Student: A methionine, the only one in the target, starts the chain and sits at the edge of a site built from strand and helix. The protein is a KEOPS complex subunit from a Candidatus Bathyarchaeota archaeon, possibly just one domain of it.

Its sequence is MESIIKIIHRNAEIARSVAKSVKPDNLQAPPGFKIITKVNRRTTITKICGKDLETIIFIVDDLLQCIDAANKTLEAIEIEGTS

The starting design, a 74-residue minibinder, is NKEEKIEELKKADKYIEITVKMEDGTIRLIGVVRNGVPEVYIDAEKHQDAVDRLAEILKRQIGPPENVVVKPLN

Backbone model:
């Protein structure tokens, strides 16, 4: 079973930063699952390969939490930097 | 201008699309967040726990609690 998570971000800089934040070491992929994230312009595409839907959804939860944290960090930088 | 873009992003600042390639090779859309509306397309009859979990996950992406639209697979 293979899942594709496509997320379109506000700009390409955010998409690249998110892709770094969601590398496999940060997502704690379960044994027997593979997670790869690539970036294309404003879009991050995460592929999850595994055997069951419930575990894939658990990984999606972790992925979205990491992305949310990355977005909050980038927003804080923009506010302080005024750029 | 910047203020107009910020307000547009408040209403549709994220697009999330989740698909699954089934063992028969069929690709199914199982969830999406678009225009601040989460939708889940999992077969609820066989995957009720998965539907509930995905709905909760997508609901968090839109901020204040909103109704999640659950649609049958088709």
């Amino acid at each position: 079973m293979e899942s594709i998570i496509k997320i379109i971000h506000r700009n390409a800089e955010i998409a690249r930063s998110v892709a770094k934040s969601v590398k496999p070491d940060n997502l704690q992929a379960p044994p027997g699952f593979k997670i790869i994230t690539k970036v294309n312009r404003r879009t991050t595409i995460t592929k999850i390969c595994g055997k069951d839907l419930e575990t894939i959804i658990f990984i999606v939860d972790d992925l979205l939490q990491c992305i949310d944290a990355a977005n909050k960090t980038l927003e804080a930088i923009e506010i302080e930097g005024t750029s | 201008n910047k203020e107009e873009k910020i307000e547009e992003l408040k209403k549709a600042d994220k697009y999330i699309e989740i698909t699954v390639k089934m063992e028969d090779g069929t690709i199914r859309l199982i969830g999406v967040v678009r225009n601040g509306v989460p939708e889940v397309y999992i077969d609820a009859e066989k995957h009720q726990d998965a539907v509930d979990r995905l709905a909760e996950i997508l609901k968090r992406q839109i901020g204040p609690p909103e109704n999640v639209v659950v649609k049958p697979l088709n």

How do they meet?

Tutor: Every structure and outcome here is computed, with a model scoring the interface in place of any measurement. The binder's first strand pairs with the target's strand from Glu2 to Ile8, and its second helix lies against target Leu53, Ile57, Asp61 and Leu64.

Student: Binder Lys14 only grazes target Ile8 and Asp68. What does lysine 14 to isoleucine do?

Tutor: Predicted affinity is about the same, so the starting design remains the running best. The isoleucine reaches target Ile7 and Ile67, without evident benefit.

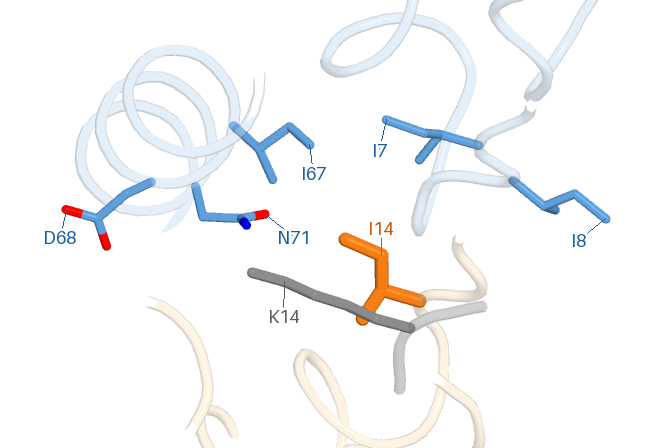
Lysine 14 to isoleucine near target Ile7 and Ile67, with the old side chain gray, the new one orange and target residues blue. Dashes in these pictures mark polar contacts in a single prediction; a bond that most other predictions lack is treated as absent in the text.

Student: Binder Ala50, in the second helix, brushes target Leu53, Glu54 and Ile57. And alanine 50 to phenylalanine?

Tutor: A predicted gain, and the new running best. The binder shifts, with Phe50 packing against target Val60 and Leu64 and making a backbone hydrogen bond to Asp61. The ring probably covers hydrophobic surface that alanine cannot reach.

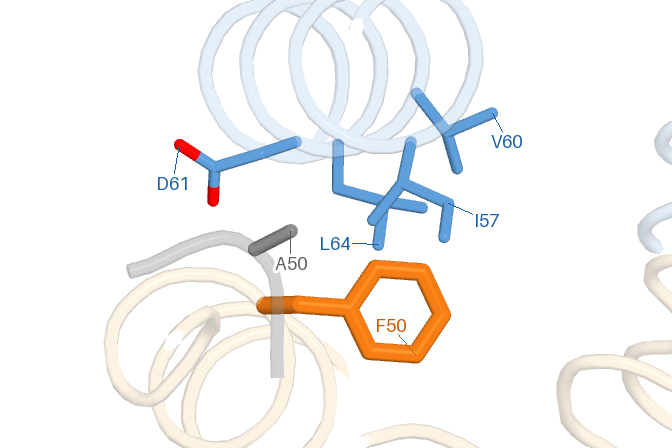
Alanine 50 to phenylalanine beside target Val60, Asp61 and Leu64.

Student: Binder Ile42, in the third strand, now rests on target Ile57. How does isoleucine 42 to tyrosine fare?

Tutor: The modelled interaction gets weaker, so Ile42 stays. Tyrosine meets target Leu53 instead and the binder moves, perhaps to accommodate the bulkier ring.

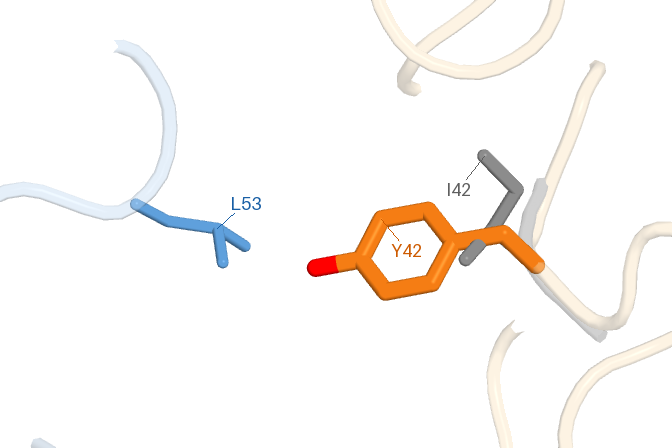
Isoleucine 42 to tyrosine beside target Leu53.

Student: In the first helix, binder Lys5 leans on target Arg10, near the like charge of Arg42. What about lysine 5 to tyrosine?

Tutor: It is inferior by the score and is dropped. Tyrosine hydrogen-bonds to the backbone of target Ile8 and touches His9 and Arg10, but binder Leu9 and Ile57 lose packing, which may outweigh that.

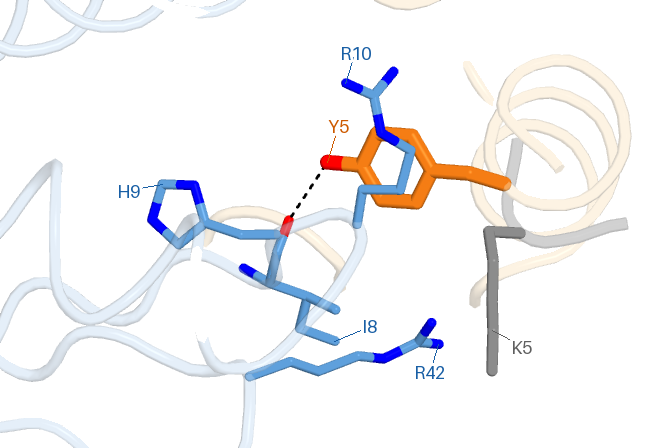
Lysine 5 to tyrosine among target Ile8, His9, Arg10 and Arg42.

Student: Binder Arg60, in the second helix, forms salt bridges with target Asp68 and Glu75. What follows from arginine 60 to asparagine?

Tutor: No real change in predicted affinity, and Arg60 is kept. Asparagine hydrogen-bonds to target Asp68, while binder Glu56 pairs with target Lys72, possibly compensating for the lost bridges.

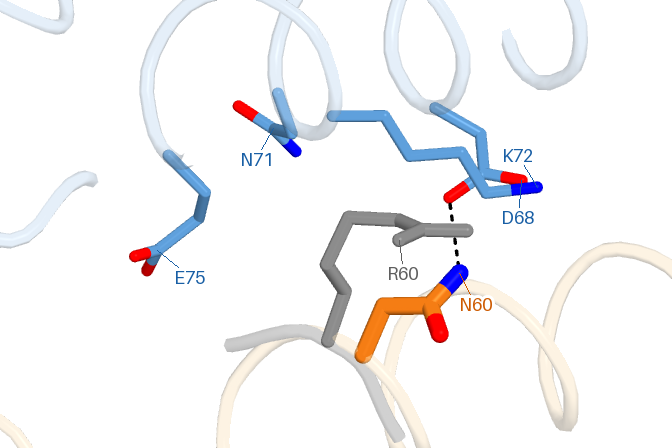
Arginine 60 to asparagine near target Asp68, Lys72 and Glu75.

Student: In the same helix, binder Leu54 contacts target Leu64. Suppose the substitution is leucine 54 to lysine?

Tutor: That brings a large predicted loss and is discarded. The model cannot place the binder reliably, plausibly because a charge is costly to bury against this nonpolar surface.

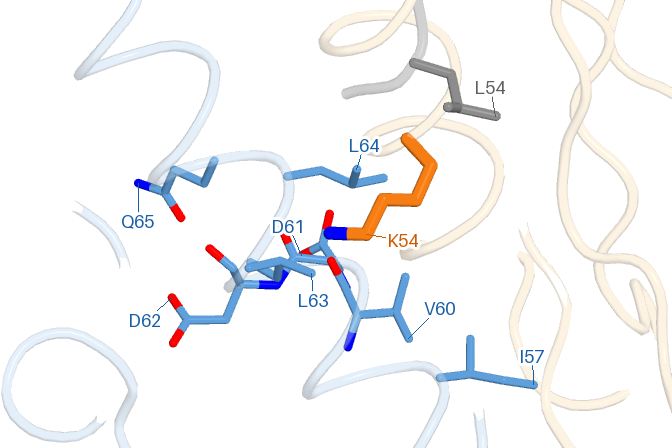
Leucine 54 to lysine, overlaid on the earlier pose near target Val60 and Leu64.

Student: Binder Leu9, in the first helix, sits against target Ile8 and Arg10. And leucine 9 to phenylalanine?

Tutor: Predicted affinity is lower, so leucine stays. The ring touches target His9 instead, and binder Lys2 and Lys5 leave target Arg10, suggesting that the extra bulk unsettles this helix.

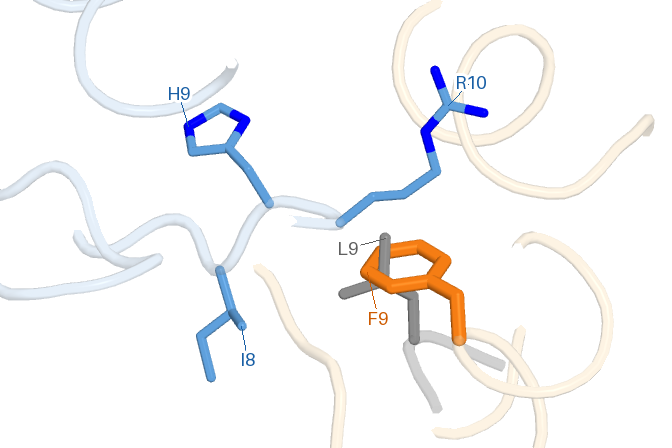
Leucine 9 to phenylalanine near target Ile8, His9 and Arg10.

Student: One candidate combines glutamate 23 to glutamine with phenylalanine 50 to methionine. Binder Glu23, in a loop, skims target Met1 and Lys51, while Phe50 covers target Val60 and Leu64. The result?

Tutor: A predicted loss, and neither is kept. Gln23 has no stable contact, and Met50 lies on target Leu53, Glu54 and Ile57 in a shifted pose. Losing the ring may matter, but the two effects cannot be separated.

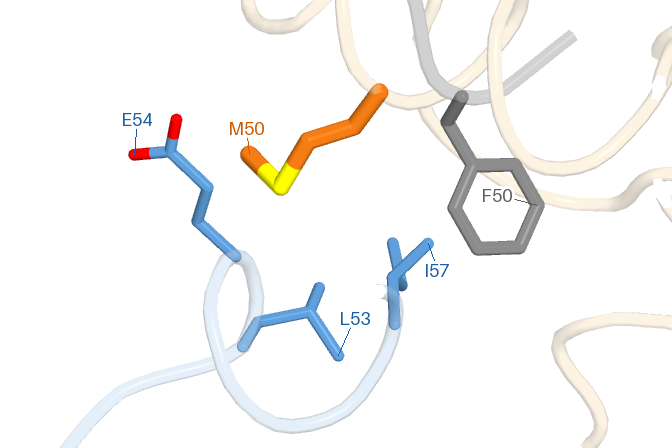
Phenylalanine 50 to methionine beside target Leu53, Glu54 and Ile57.

Student: Binder Ile57, in the second helix, touches target Leu64, Ile67 and Asp68. What about isoleucine 57 to valine?

Tutor: The score is essentially level, and isoleucine remains. Valine reaches the same residues, so the extra carbon seems dispensable.

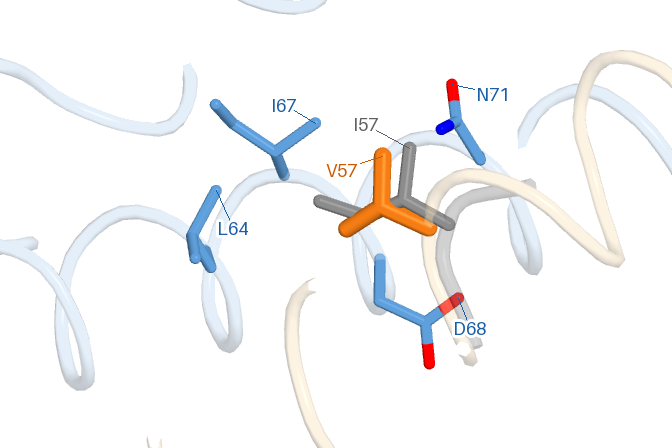
Isoleucine 57 to valine near target Leu64, Ile67 and Asp68.

Student: Binder Ile16, on the pairing strand, lies against target Ile7. How does isoleucine 16 to serine do?

Tutor: The modelled interaction gets far weaker, with no dependable pose, so Ile16 stays. Small, polar serine probably gives up both hydrophobic packing and isoleucine's preference for strands.

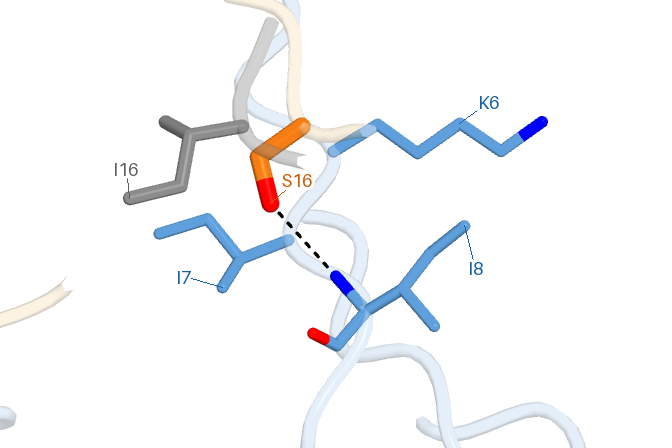
Isoleucine 16 to serine beside target Lys6, Ile7 and Ile8.

Student: Binder Thr19 hydrogen-bonds with target Ser3 and pairs backbones with Ile4, while binder Glu39, in the third strand, has no lasting target contact. What of threonine 19 to isoleucine with glutamate 39 to alanine?

Tutor: The pair is superior by the score and becomes the running best. Ile19 keeps the backbone pairing, and Ala39 stays clear of the target. The binder shifts, bringing its Met22 and Phe50 onto target Leu53 and its Lys10 onto target Ile8. That packing may explain the gain, though this candidate cannot credit either substitution alone.

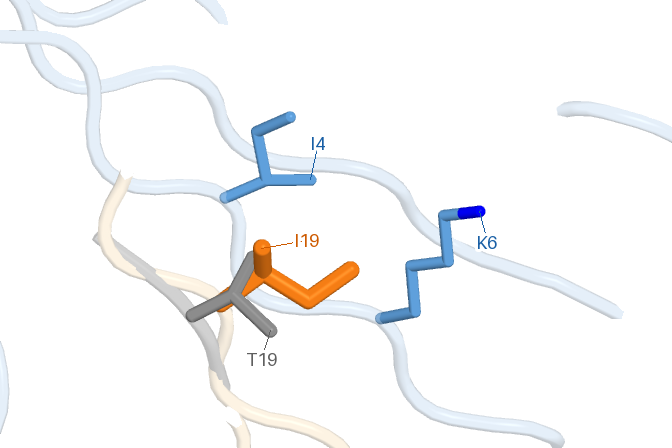
Threonine 19 to isoleucine beside target Ile4 and Lys6.

Student: Binder Leu54 now nestles against target Ile57 and Val60. And leucine 54 to aspartate?

Tutor: Predicted affinity is far lower, no convincing pose emerges, and leucine stays. With both charges faring badly, this position appears to need a hydrophobic side chain.

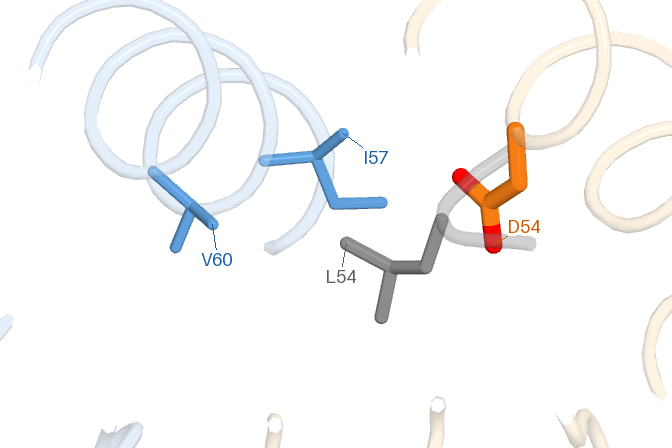
Leucine 54 to aspartate near target Ile57 and Val60.

Student: Next door, binder Arg53 makes a salt bridge with target Glu54 and lies across Ile57. What does arginine 53 to leucine give?

Tutor: Roughly a tie by the score, leaving the running best alone. Leucine hardly reaches target Ile57. The bridge looks expendable, though a new one between binder Lys21 and target Glu2 may compensate.

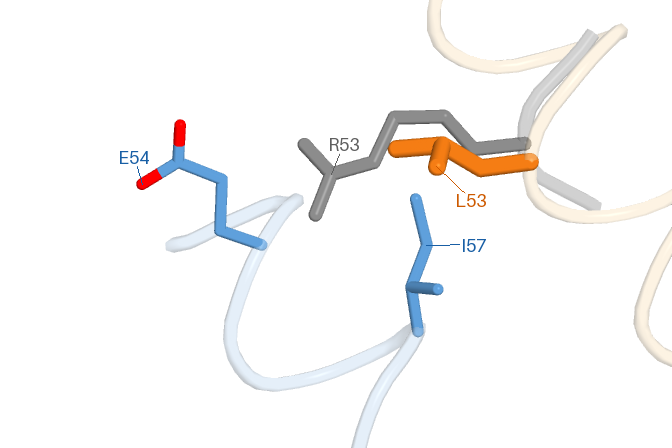
Arginine 53 to leucine near target Glu54 and Ile57.

Student: Binder Ile19 pairs its backbone with target Ile4. What happens with isoleucine 19 to threonine, keeping Ala39?

Tutor: A large predicted loss, with no trustworthy pose, so Ile19 is retained. This isolates the isoleucine as important alongside Ala39, perhaps by steadying the paired strands. Threonine is tolerated in the earlier designs with Glu39, so context matters.

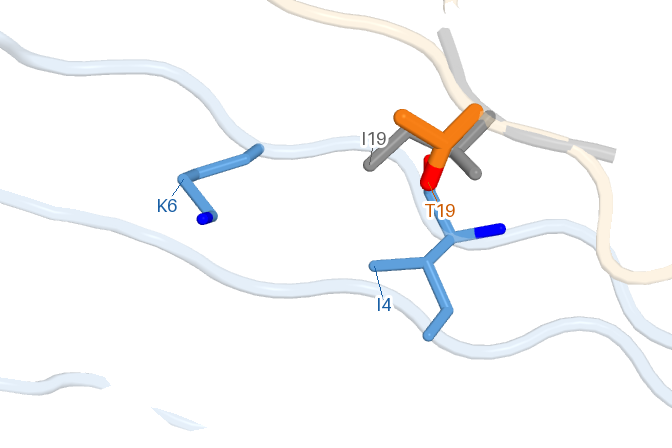
Isoleucine 19 to threonine beside target Ile4 and Lys6.

Student: Binder Arg53 still contacts target Glu54 and Ile57. How about arginine 53 to glutamine?

Tutor: The modelled interaction gets stronger, making this the running best. Glutamine gives up the salt bridge but, unlike leucine, keeps the packing on target Ile57, and binder Ile16 gains target Leu64. A slightly better seating is plausible, though the contacts explain it only partly.

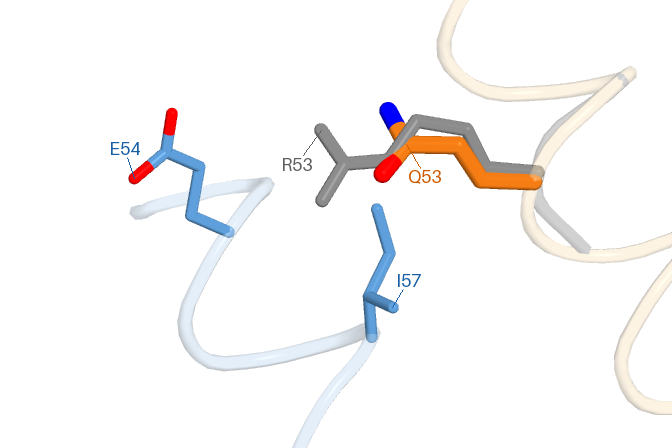
Arginine 53 to glutamine near target Glu54 and Ile57.

Student: Binder Lys21 pairs its backbone with target Glu2. And lysine 21 to histidine?

Tutor: Predicted affinity hardly moves, and lysine stays. Histidine makes the same backbone bond, which needs no particular side chain.

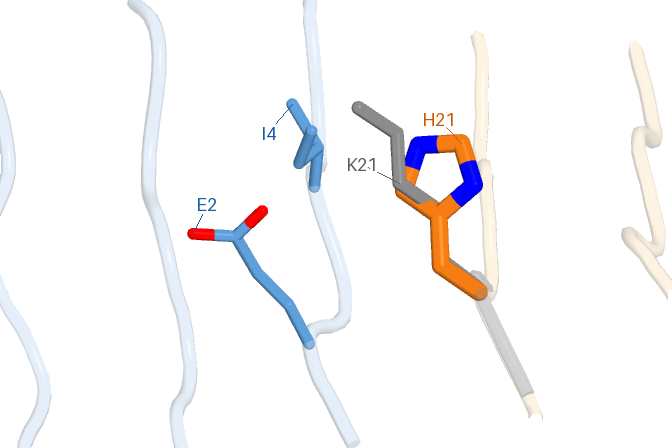
Lysine 21 to histidine beside target Glu2 and Ile4.

Student: Binder Phe50 now spans target Leu53, Ile56 and Ile57, while binder Lys71, in the fourth strand, has no persistent contact. What about phenylalanine 50 to alanine with lysine 71 to arginine?

Tutor: The score is comparable, and neither is adopted. Ala50 retains only target Leu53, and Arg71 makes no regular contact. The ring may matter less in this pose, although the second substitution clouds that inference.

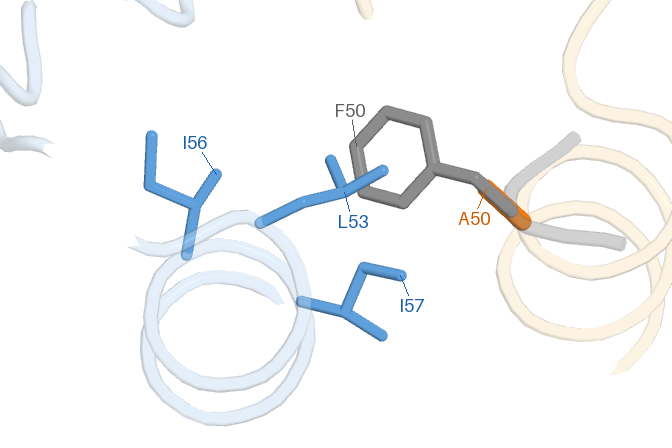
Phenylalanine 50 to alanine near target Leu53, Ile56 and Ile57.

Student: Binder Glu17 pairs with and leans on target Lys6, and binder Lys21 pairs with target Glu2. How do glutamate 17 to leucine and lysine 21 to glutamate fare together?

Tutor: They are far inferior by the score, without a credible pose, and are dropped. One removes a negative charge beside target Lys6 and the other adds one beside Glu2. Either or both could be responsible.

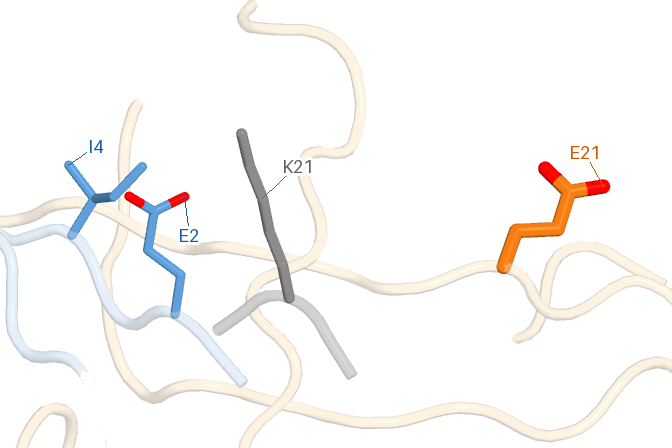
Lysine 21 to glutamate, overlaid on the earlier pose near target Glu2 and Ile4.

Student: Binder Lys11 and Ile62, in the first and second helices, make no steady contact with the target. What about lysine 11 to glycine with isoleucine 62 to valine?

Tutor: Predicted affinity is much lower, so neither is kept. The new residues also stay off the target, yet binder Ile16, Glu17 and Val20 lose packing. Glycine and valine both favor helices less than the residues they replace, so the effect may come through the binder's fold.

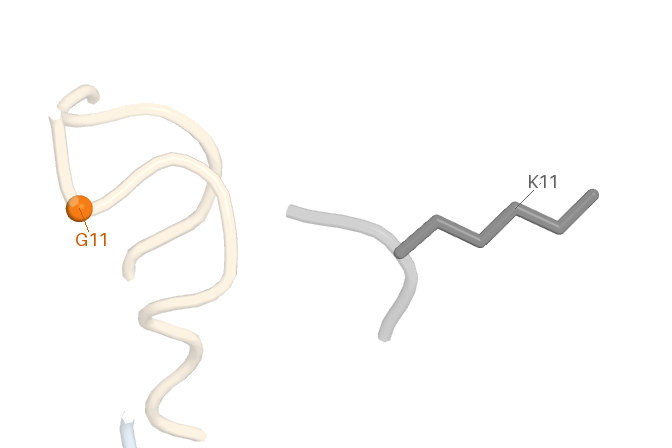
Lysine 11 to glycine, with no target residue close enough to draw.

Student: Which design is best overall?

Tutor: The one carrying alanine 50 to phenylalanine, threonine 19 to isoleucine, glutamate 39 to alanine and arginine 53 to glutamine. Its modelled interface is confident, and its predicted affinity is far higher than the starting design's.

Its sequence is NKEEKIEELKKADKYIEIIVKMEDGTIRLIGVVRNGVPAVYIDAEKHQDFVDQLAEILKRQIGPPENVVVKPLN

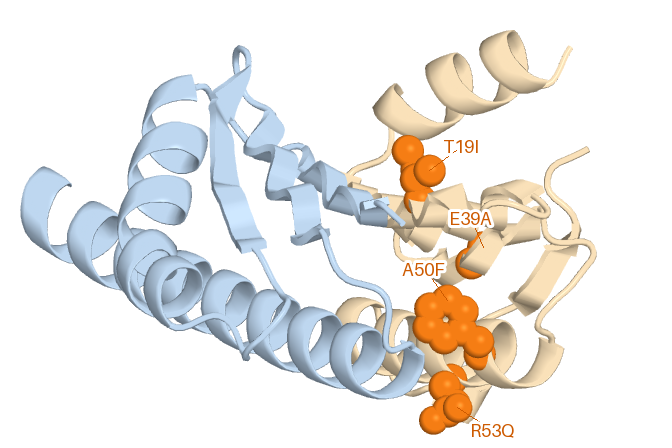
The final complex, with the target pale blue, the binder pale orange and side chains that differ from the start as orange spheres.

Student: What does this target want from a binder?

Tutor: The predictions favor a strand that pairs binder positions 15, 17, 19 and 21 with target Ile8, Lys6, Ile4 and Glu2. Hydrophobic side chains suit 16 and 19, while those at 18, 20 and 22 cover target Ile5, Met1 and Leu53.

Alongside it, they favor a helix against the target's nonpolar patch, with leucine at binder 54, isoleucine or valine at 57 and glutamine at 53. Phenylalanine at 50 helps early but may be dispensable later, and the salt bridges from 53 and 60 appear optional.

They disfavor charge at binder 54, serine at 16, threonine at 19 alongside Ala39, and aromatic rings at 5, 9 and 42. They also argue against combining Leu17 with Glu21, or Gly11 with Val62, even though that last pair lies off the interface.